The target is a Sel1 repeat protein from Aurantimonadaceae.

Target sequence: MARFELLDGDFGTALGLAAPIGETLFAMGLRYASGRDGETDLVSAHMYFNLADQMGAEEASVHRQDVAAMMTKTEIGRALRLAREWLARN

Starting nanobody, numbered sequentially along the chain: QVQLVESGGGLVQTGDSLRLSCAASGRSLSEYYMGWFRQAPGKERELVAAITRILGLTYYADFAKGRFTISRDNAKNMLYLRMSSLKPEDTAVYYCAASGGGPAARGVEDYDYWGQGTQVTVSS

Folding the sequences together gives this model.
């Protein structure tokens, strides 16, 4: 797993200082799936559940599957690319 | 295996509202992605709405958006479809369906368990 630095726009030190990175990423996935900050963004939700799953968040896989059920194959492909890009930066 | 029984269909007028119910037995609905489908005579069965297992995210076919609402009550083991502003084009047999797996719960082929259907007829 890639070494992680402080997360600027997504969170990290500012958002989840005391929590494992997997739980912090999972919380971001929930936030995007619910649309709390405006419109629901399933591409971002899928990306964050994917990353959370890779970081050991226990329920992330089933949440990822849940959002994927509402996404097109193109949207899923974009979410997978964004997850790879996130890991390359962090 | 889960058994599904629809109810609430009938003859209604254009502009009316109707709520369909789907009672599940044998297994908990919380284990499934759930959907409502419809089939008019001579046409293919088509997805009306679906709801996901964990987050309750919903999907609606274009003809249903803004008029129909899917919901579930896992404690009662019930799935619902509230239909409003009904049109003659909505005349069909409506089916409750459950999918035990797969990430794309949108097509007929993605659903494993089916009810026998309830007739909805919308007159002019």
């Amino acid at each position: 797993m890639a070494r992680f630095e402080l997360l600027d726009g997504d969170f990290g030190t500012a958002l989840g200082l005391a929590a494992p990175i997997g739980e912090t990423l999972f919380a971001m996935g929930l936030r995007y799936a619910s649309g709390r900050d405006g419109e629901t963004d399933l591409v971002s939700a899928h990306m964050y559940f994917n990353l959370a799953d890779q970081m050991g968040a226990e329920e992330a896989s089933v949440h990822r599957q849940d959002v994927a059920a509402m996404m097109t194959k193109t949207e899923i492909g974009r979410a997978l690319r964004l997850a790879r890009e996130w890991l390359a930066r962090n | 295996q889960v058994q599904l029984v629809e109810s609430g269909g009938g003859l209604v007028q254009t502009g009316d509202s109707l709520r369909l119910s789907c009672a599940a037995s044998g297994r908990s609905l919380s284990e499934y992605y759930m959907g409502w489908f419809r089939q008019a005579p001579g046409k293919e069965r088509e997805l009306v709405a679906a709801i996901t297992r964990i987050l309750g995210l919903t999907y609606y076919a274009d003809f249903a958006k803004g008029r129909f609402t899917i919901s579930r009550d896992n404690a009662k083991n019930m799935l619902y479809l509230r239909m409003s502003s009904l049109k003659p084009e909505d005349t069909a047999v409506y089916y409750c369906a459950a999918s035990g797996g797969g990430p794309a719960a949108r097509g007929v082929e993605d659903y494993d368990y089916w009810g026998q259907g309830t007739q909805v007829t919308v007159s002019s």

All structures and binding effects here are predictions from computer models, not measurements.

## Round 1: Positions 52 and 102

What happens when the nanobody takes T52→S in CDR2 and G102→K in CDR3? Computed binding goes up, and this design replaces the starting one as the reference.

S52 keeps threonine's hydrogen bond to the target's D66 and its contact with M70, so the missing methyl group seems dispensable. K102 just grazes the target's A69, where glycine had no lasting contact, and the binder's Y33 gains a hydrogen bond to the backbone of target Q65. Either edit could be responsible.

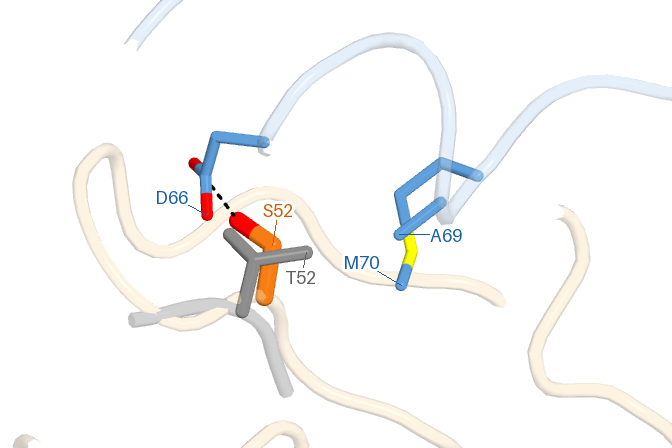
T52→S near target D66, A69 and M70, with the old side chain gray, the new one orange and the target's residues blue. Throughout, dashed lines are the polar contacts of just the one model drawn; the description keeps to bonds found in a majority of the models.

## Round 2: Positions 57 and 59

How do L57→F and Y59→S, both in CDR2, fare? They are predicted to weaken binding sharply, and the reference stays.

L57 lay against the target's V67 and M70, while Y59 only brushed M70. The variant cannot be placed reliably, so its contacts are unknown. A rigid ring may fit poorly where leucine sat.

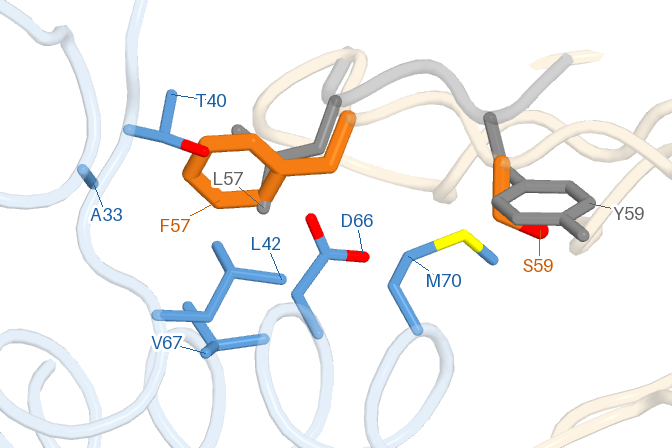
L57→F and Y59→S, with target residues including V67 and M70.

## Round 3: Positions 53 and 54

What about two aromatics in CDR2, R53→Y and I54→W? The design comes out far behind in the prediction and is dropped.

Both positions still hydrogen-bond to the target's D66 through their backbones. W54, however, touches the target's V62 and D66, where isoleucine touched H63 and D66. Losing H63 may matter, as may removing a positive charge near the acidic D66.

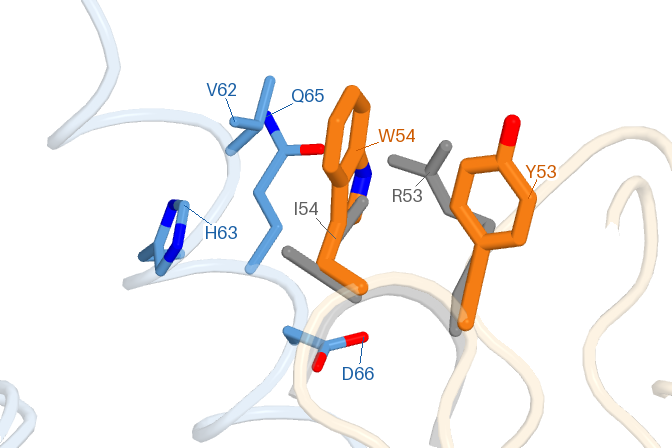
R53→Y and I54→W beside target V62, H63, Q65 and D66.

## Round 4: Positions 33 and 55

Where do Y33→F in CDR1 and L55→S in CDR2 lead? To a much poorer predicted binder, which is set aside.

No trustworthy arrangement emerges. Phenylalanine lacks the hydroxyl that Y33 offered to the backbone of target Q65, and serine is probably too small and polar to replace L55 against the target's F49 and H63.

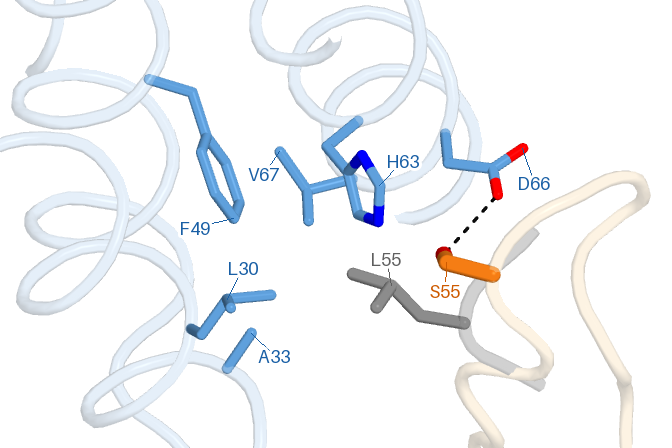
L55→S, with target residues including F49, H63 and D66.

## Round 5: Positions 53 and 55

What do R53→N and L55→F do together? Computed binding goes down steeply, so neither is kept.

Both retain their backbone hydrogen bonds to the target's D66. Leucine touched the target's F49 and H63, and F55 adds L30, A33, D66 and V67. Those extra contacts don't explain the decline, though a crowded ring or the loss of arginine's charge might.

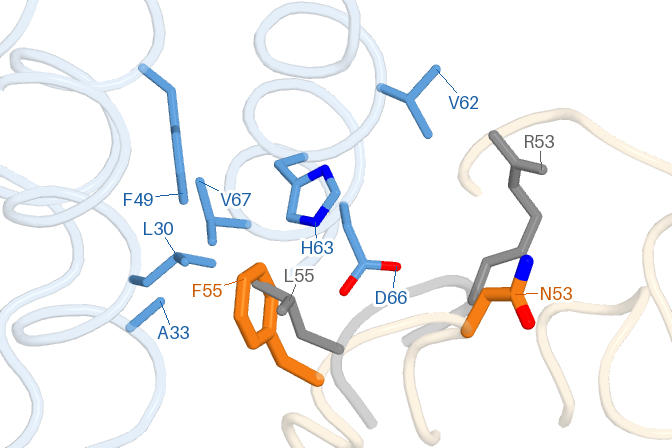
R53→N and L55→F among target L30, A33, F49, H63, D66 and V67.

## Round 6: Positions 51 and 54

How does CDR2 respond to I51→V and I54→D? The pair is predicted to diminish binding greatly, leaving the reference unchanged.

V51 skims the target's M70 just as isoleucine did. D54 keeps the backbone hydrogen bond to the target's D66, but trades packing against H63 and D66 for V62. It also puts a negative charge close to D66, making repulsion a likely cause.

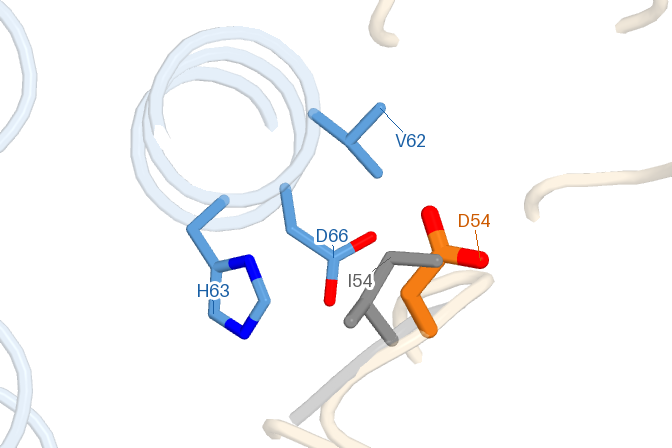
I54→D next to target V62, H63 and D66.

## Round 7: Positions 54 and 57

What comes of I54→F with L57→N? This design falls well behind in the prediction and goes no further.

Like tryptophan, F54 leaves the target's H63 for V62. N57 hydrogen-bonds to the backbone of target A33 and touches L42 and M70, but gives up V67. The binder's R106 also loses its hydrogen bond to the M70 backbone. One new polar contact apparently cannot cover these losses.

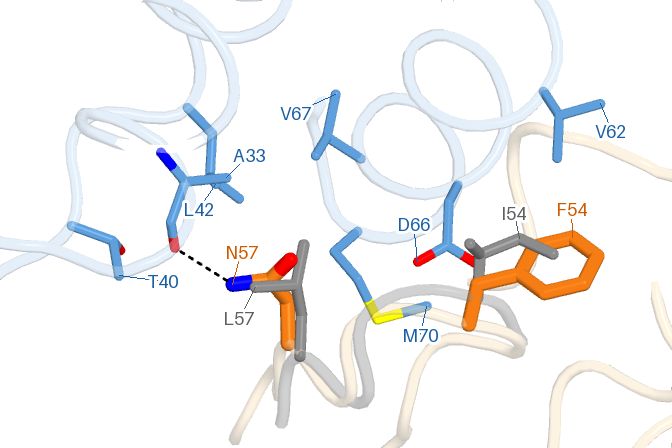
I54→F and L57→N, with target residues including A33, L42, V62, V67 and M70.

## Round 8: Positions 52 and 57

What is the effect of S52→M and L57→W? The result is a far poorer predicted binder, and the reference holds.

The model finds no convincing placement. Methionine cannot reproduce serine's hydrogen bond to the target's D66, and tryptophan is much bulkier than the leucine beside the target's V67 and M70. Both old residues touched M70, so enlarging them may crowd it.

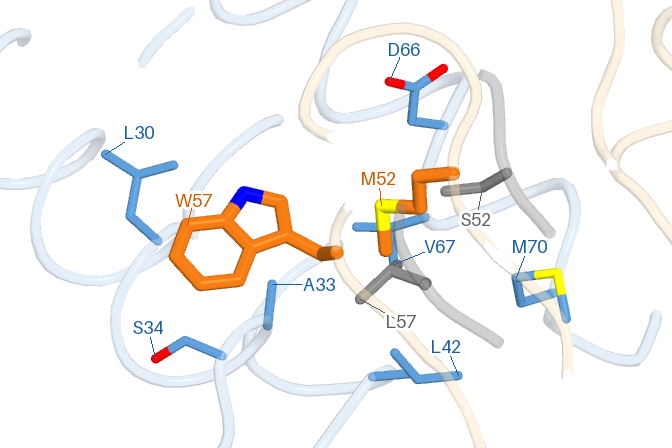
S52→M and L57→W, with target residues including D66, V67 and M70.

## Round 9: Positions 55 and 57

How does L55→F work alongside L57→S? Computed binding drops a long way, and both edits are discarded.

The nanobody shifts on the target. F55 touches the target's V62, H63 and D66 but not F49, while S57 leaves V67 and M70 for A33. The binder's R106 gains a salt bridge to target E75, but its R53 and Y33 lose their hydrogen bonds to D66 and the Q65 backbone, respectively. The two leucines may help hold the original position.

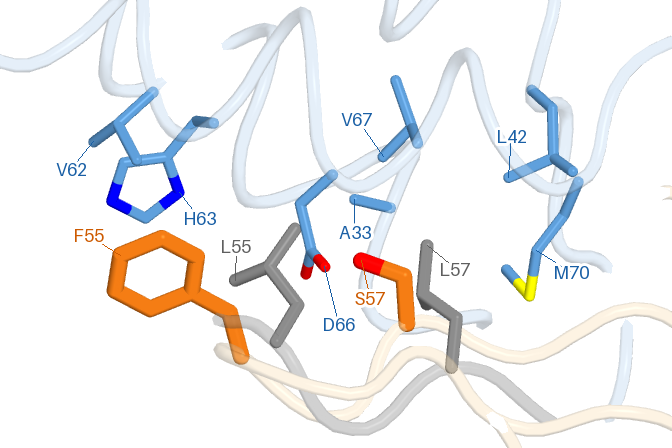
L55→F and L57→S, with target residues including A33, H63, D66, V67 and M70.

## Round 10: Positions 52 and 54

What if the binder takes S52→L and I54→N? Binding is predicted to weaken severely, so the reference stands.

The modelled complex is too uncertain to read. Leucine removes the hydroxyl that bonded to the target's D66, and asparagine puts a polar group where isoleucine rested against H63 and D66. Either swap could unsettle the loop.

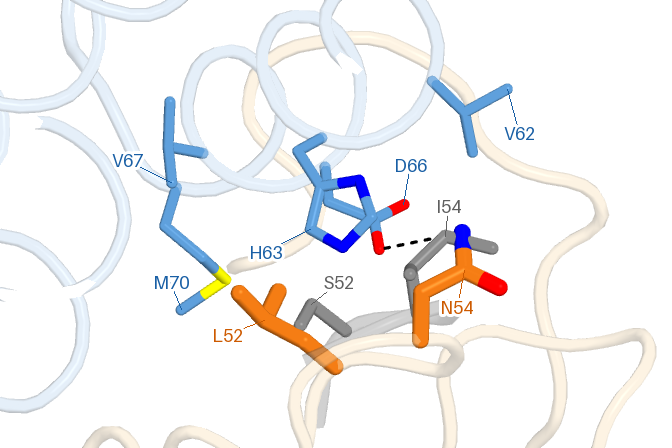
S52→L and I54→N, with target residues including H63, D66 and M70.

## Round 11: Positions 52 and 106

How do S52→P in CDR2 and R106→K in CDR3 turn out? They come out far behind in the prediction and are left out.

Again there is no dependable placement. Proline cannot make serine's hydrogen bond to the target's D66, and it constrains the loop. Lysine keeps arginine's charge but may not reproduce its hydrogen bond to the backbone of target M70.

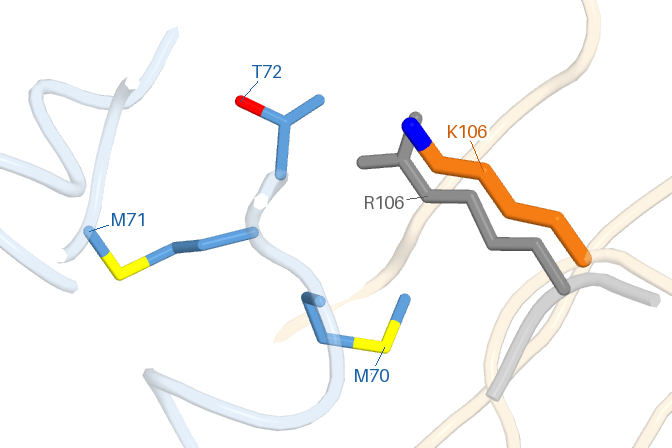
R106→K near target M70, M71 and T72.

## Round 12: Positions 105 and 110

What do A105→V and D110→N bring to CDR3? They are predicted to boost binding, and this design becomes the reference.

V105 keeps alanine's backbone-to-backbone hydrogen bond with the target's A69, and its larger side chain now nestles against A69 and M70. Position 110 has no persistent target contact before or after. The added hydrophobic packing is the likelier explanation, though removing a negative charge could contribute. The binder's Y33 loses its hydrogen bond to target Q65, which suggests that bond is optional.

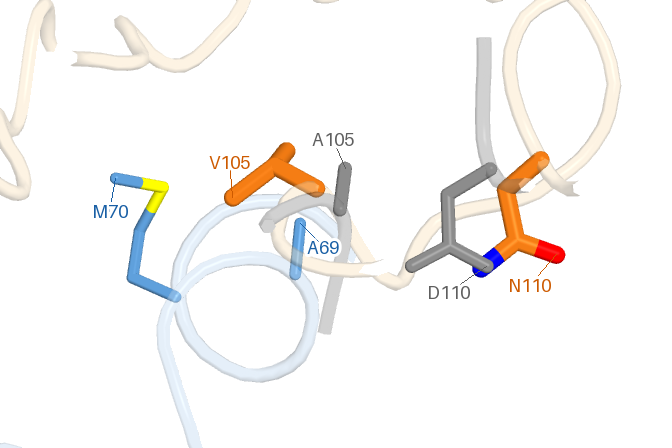
A105→V and D110→N, with target A69 and M70.

## Round 13: Positions 54 and 57

What follows from the hydrophobic swaps I54→M and L57→V? Computed binding goes down heavily, and neither is carried forward.

M54 keeps isoleucine's contacts with the target's H63 and D66 and adds V62. The shorter V57 still touches the target's M70 but exchanges V67 for L42. As with asparagine and serine here, V67 is lost, hinting that leucine's shape matters, although methionine may share the blame.

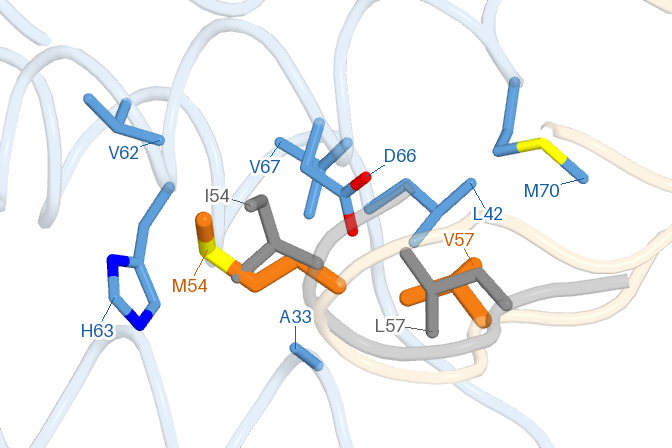
I54→M and L57→V, with target residues including L42, H63, V67 and M70.

## Round 14: Positions 52 and 103

How does the design take S52→I with P103→Y in CDR3? It is a much poorer predicted binder, so the reference remains.

I52 touches the target's D66 and M70 but loses serine's hydrogen bond. The binder's R53 and L55 also lose their backbone bonds to D66, which Y33's new hydrogen bond and R53's new salt bridge to that residue apparently cannot offset. Y103 only grazes the target's A69, where proline sat snugly.

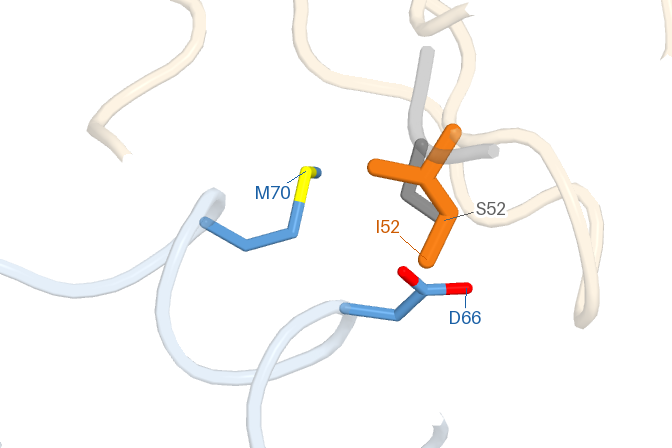
S52→I beside target D66 and M70.

## Round 15: Positions 53 and 55

What happens with R53→L and L55→S? The pair is predicted to diminish binding drastically and is not adopted.

Both old residues bonded to the target's D66 through their backbones, and L55 also leaned on H63. As in round 4, a design with S55 cannot be placed with any certainty. That casts suspicion on serine, though it is never tested alone.

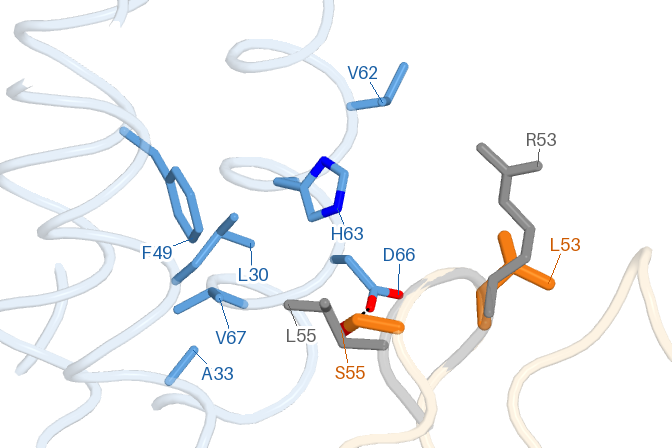
R53→L and L55→S, with target residues including F49, H63 and D66.

## Round 16: Positions 33 and 103

What do Y33→H in CDR1 and P103→G in CDR3 change? The design comes out ahead in the prediction and becomes the reference.

H33 preserves tyrosine's contacts with the target's D66 and A69 using a smaller ring. G103 makes only glancing contact with A69, less than proline did. The contacts don't explain the gain, though a more flexible CDR3 might settle more comfortably.

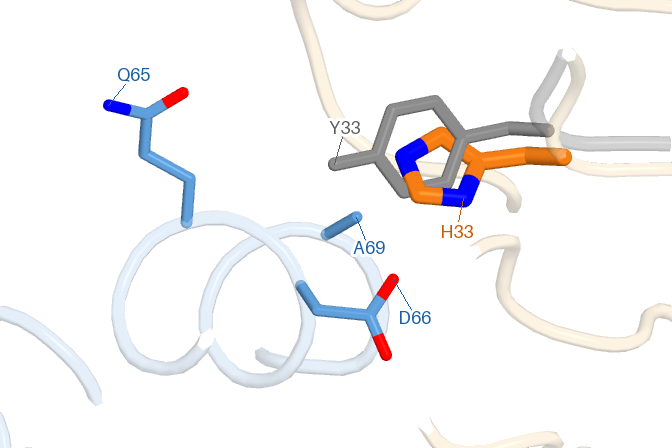
Y33→H near target Q65, D66 and A69.

## What this target wants

The best design carries Y33→H, T52→S, G102→K, P103→G, A105→V and D110→N. It is a far better predicted binder than the starting nanobody, and its interface is modelled with confidence.

Final sequence: QVQLVESGGGLVQTGDSLRLSCAASGRSLSEYHMGWFRQAPGKERELVAAISRILGLTYYADFAKGRFTISRDNAKNMLYLRMSSLKPEDTAVYYCAASGGKGAVRGVENYDYWGQGTQVTVSS

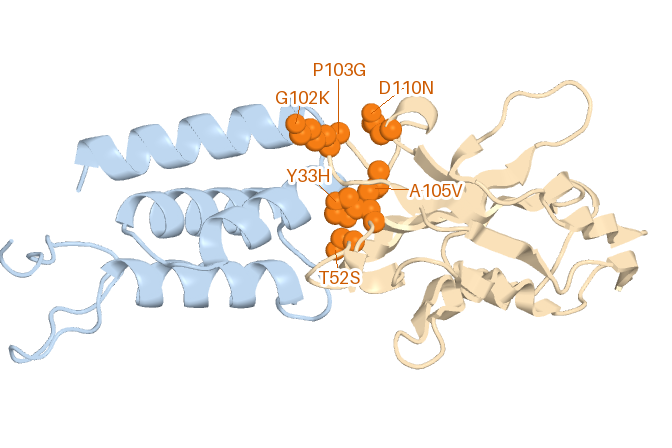
The final complex, with the target pale blue, the binder pale orange and the side chains that differ from the start as orange spheres.

The predictions favor a CDR2 wrapped around D66 on a target helix. The binder needs a small hydroxyl side chain at 52 to hydrogen-bond to it, joined by the backbones of R53, I54 and L55. Branched hydrophobic side chains supply the packing: I54 against the target's V62, H63 and D66, L55 against H63, and L57 against V67 and M70.

Around the target's A69 and M70, the predictions favor a compact ring such as histidine at binder position 33, a modest hydrophobic side chain such as valine at 105, and R106 bonding to the M70 backbone.

They disfavor hydrophobic residues or proline at 52, a negative charge at 54, and aromatic or small polar replacements at 54, 55 and 57. Every design that replaces R53, I54, L55 or L57 is a far poorer predicted binder, even when it gains contacts. Because all edits come in pairs, each preference for a single position remains an inference.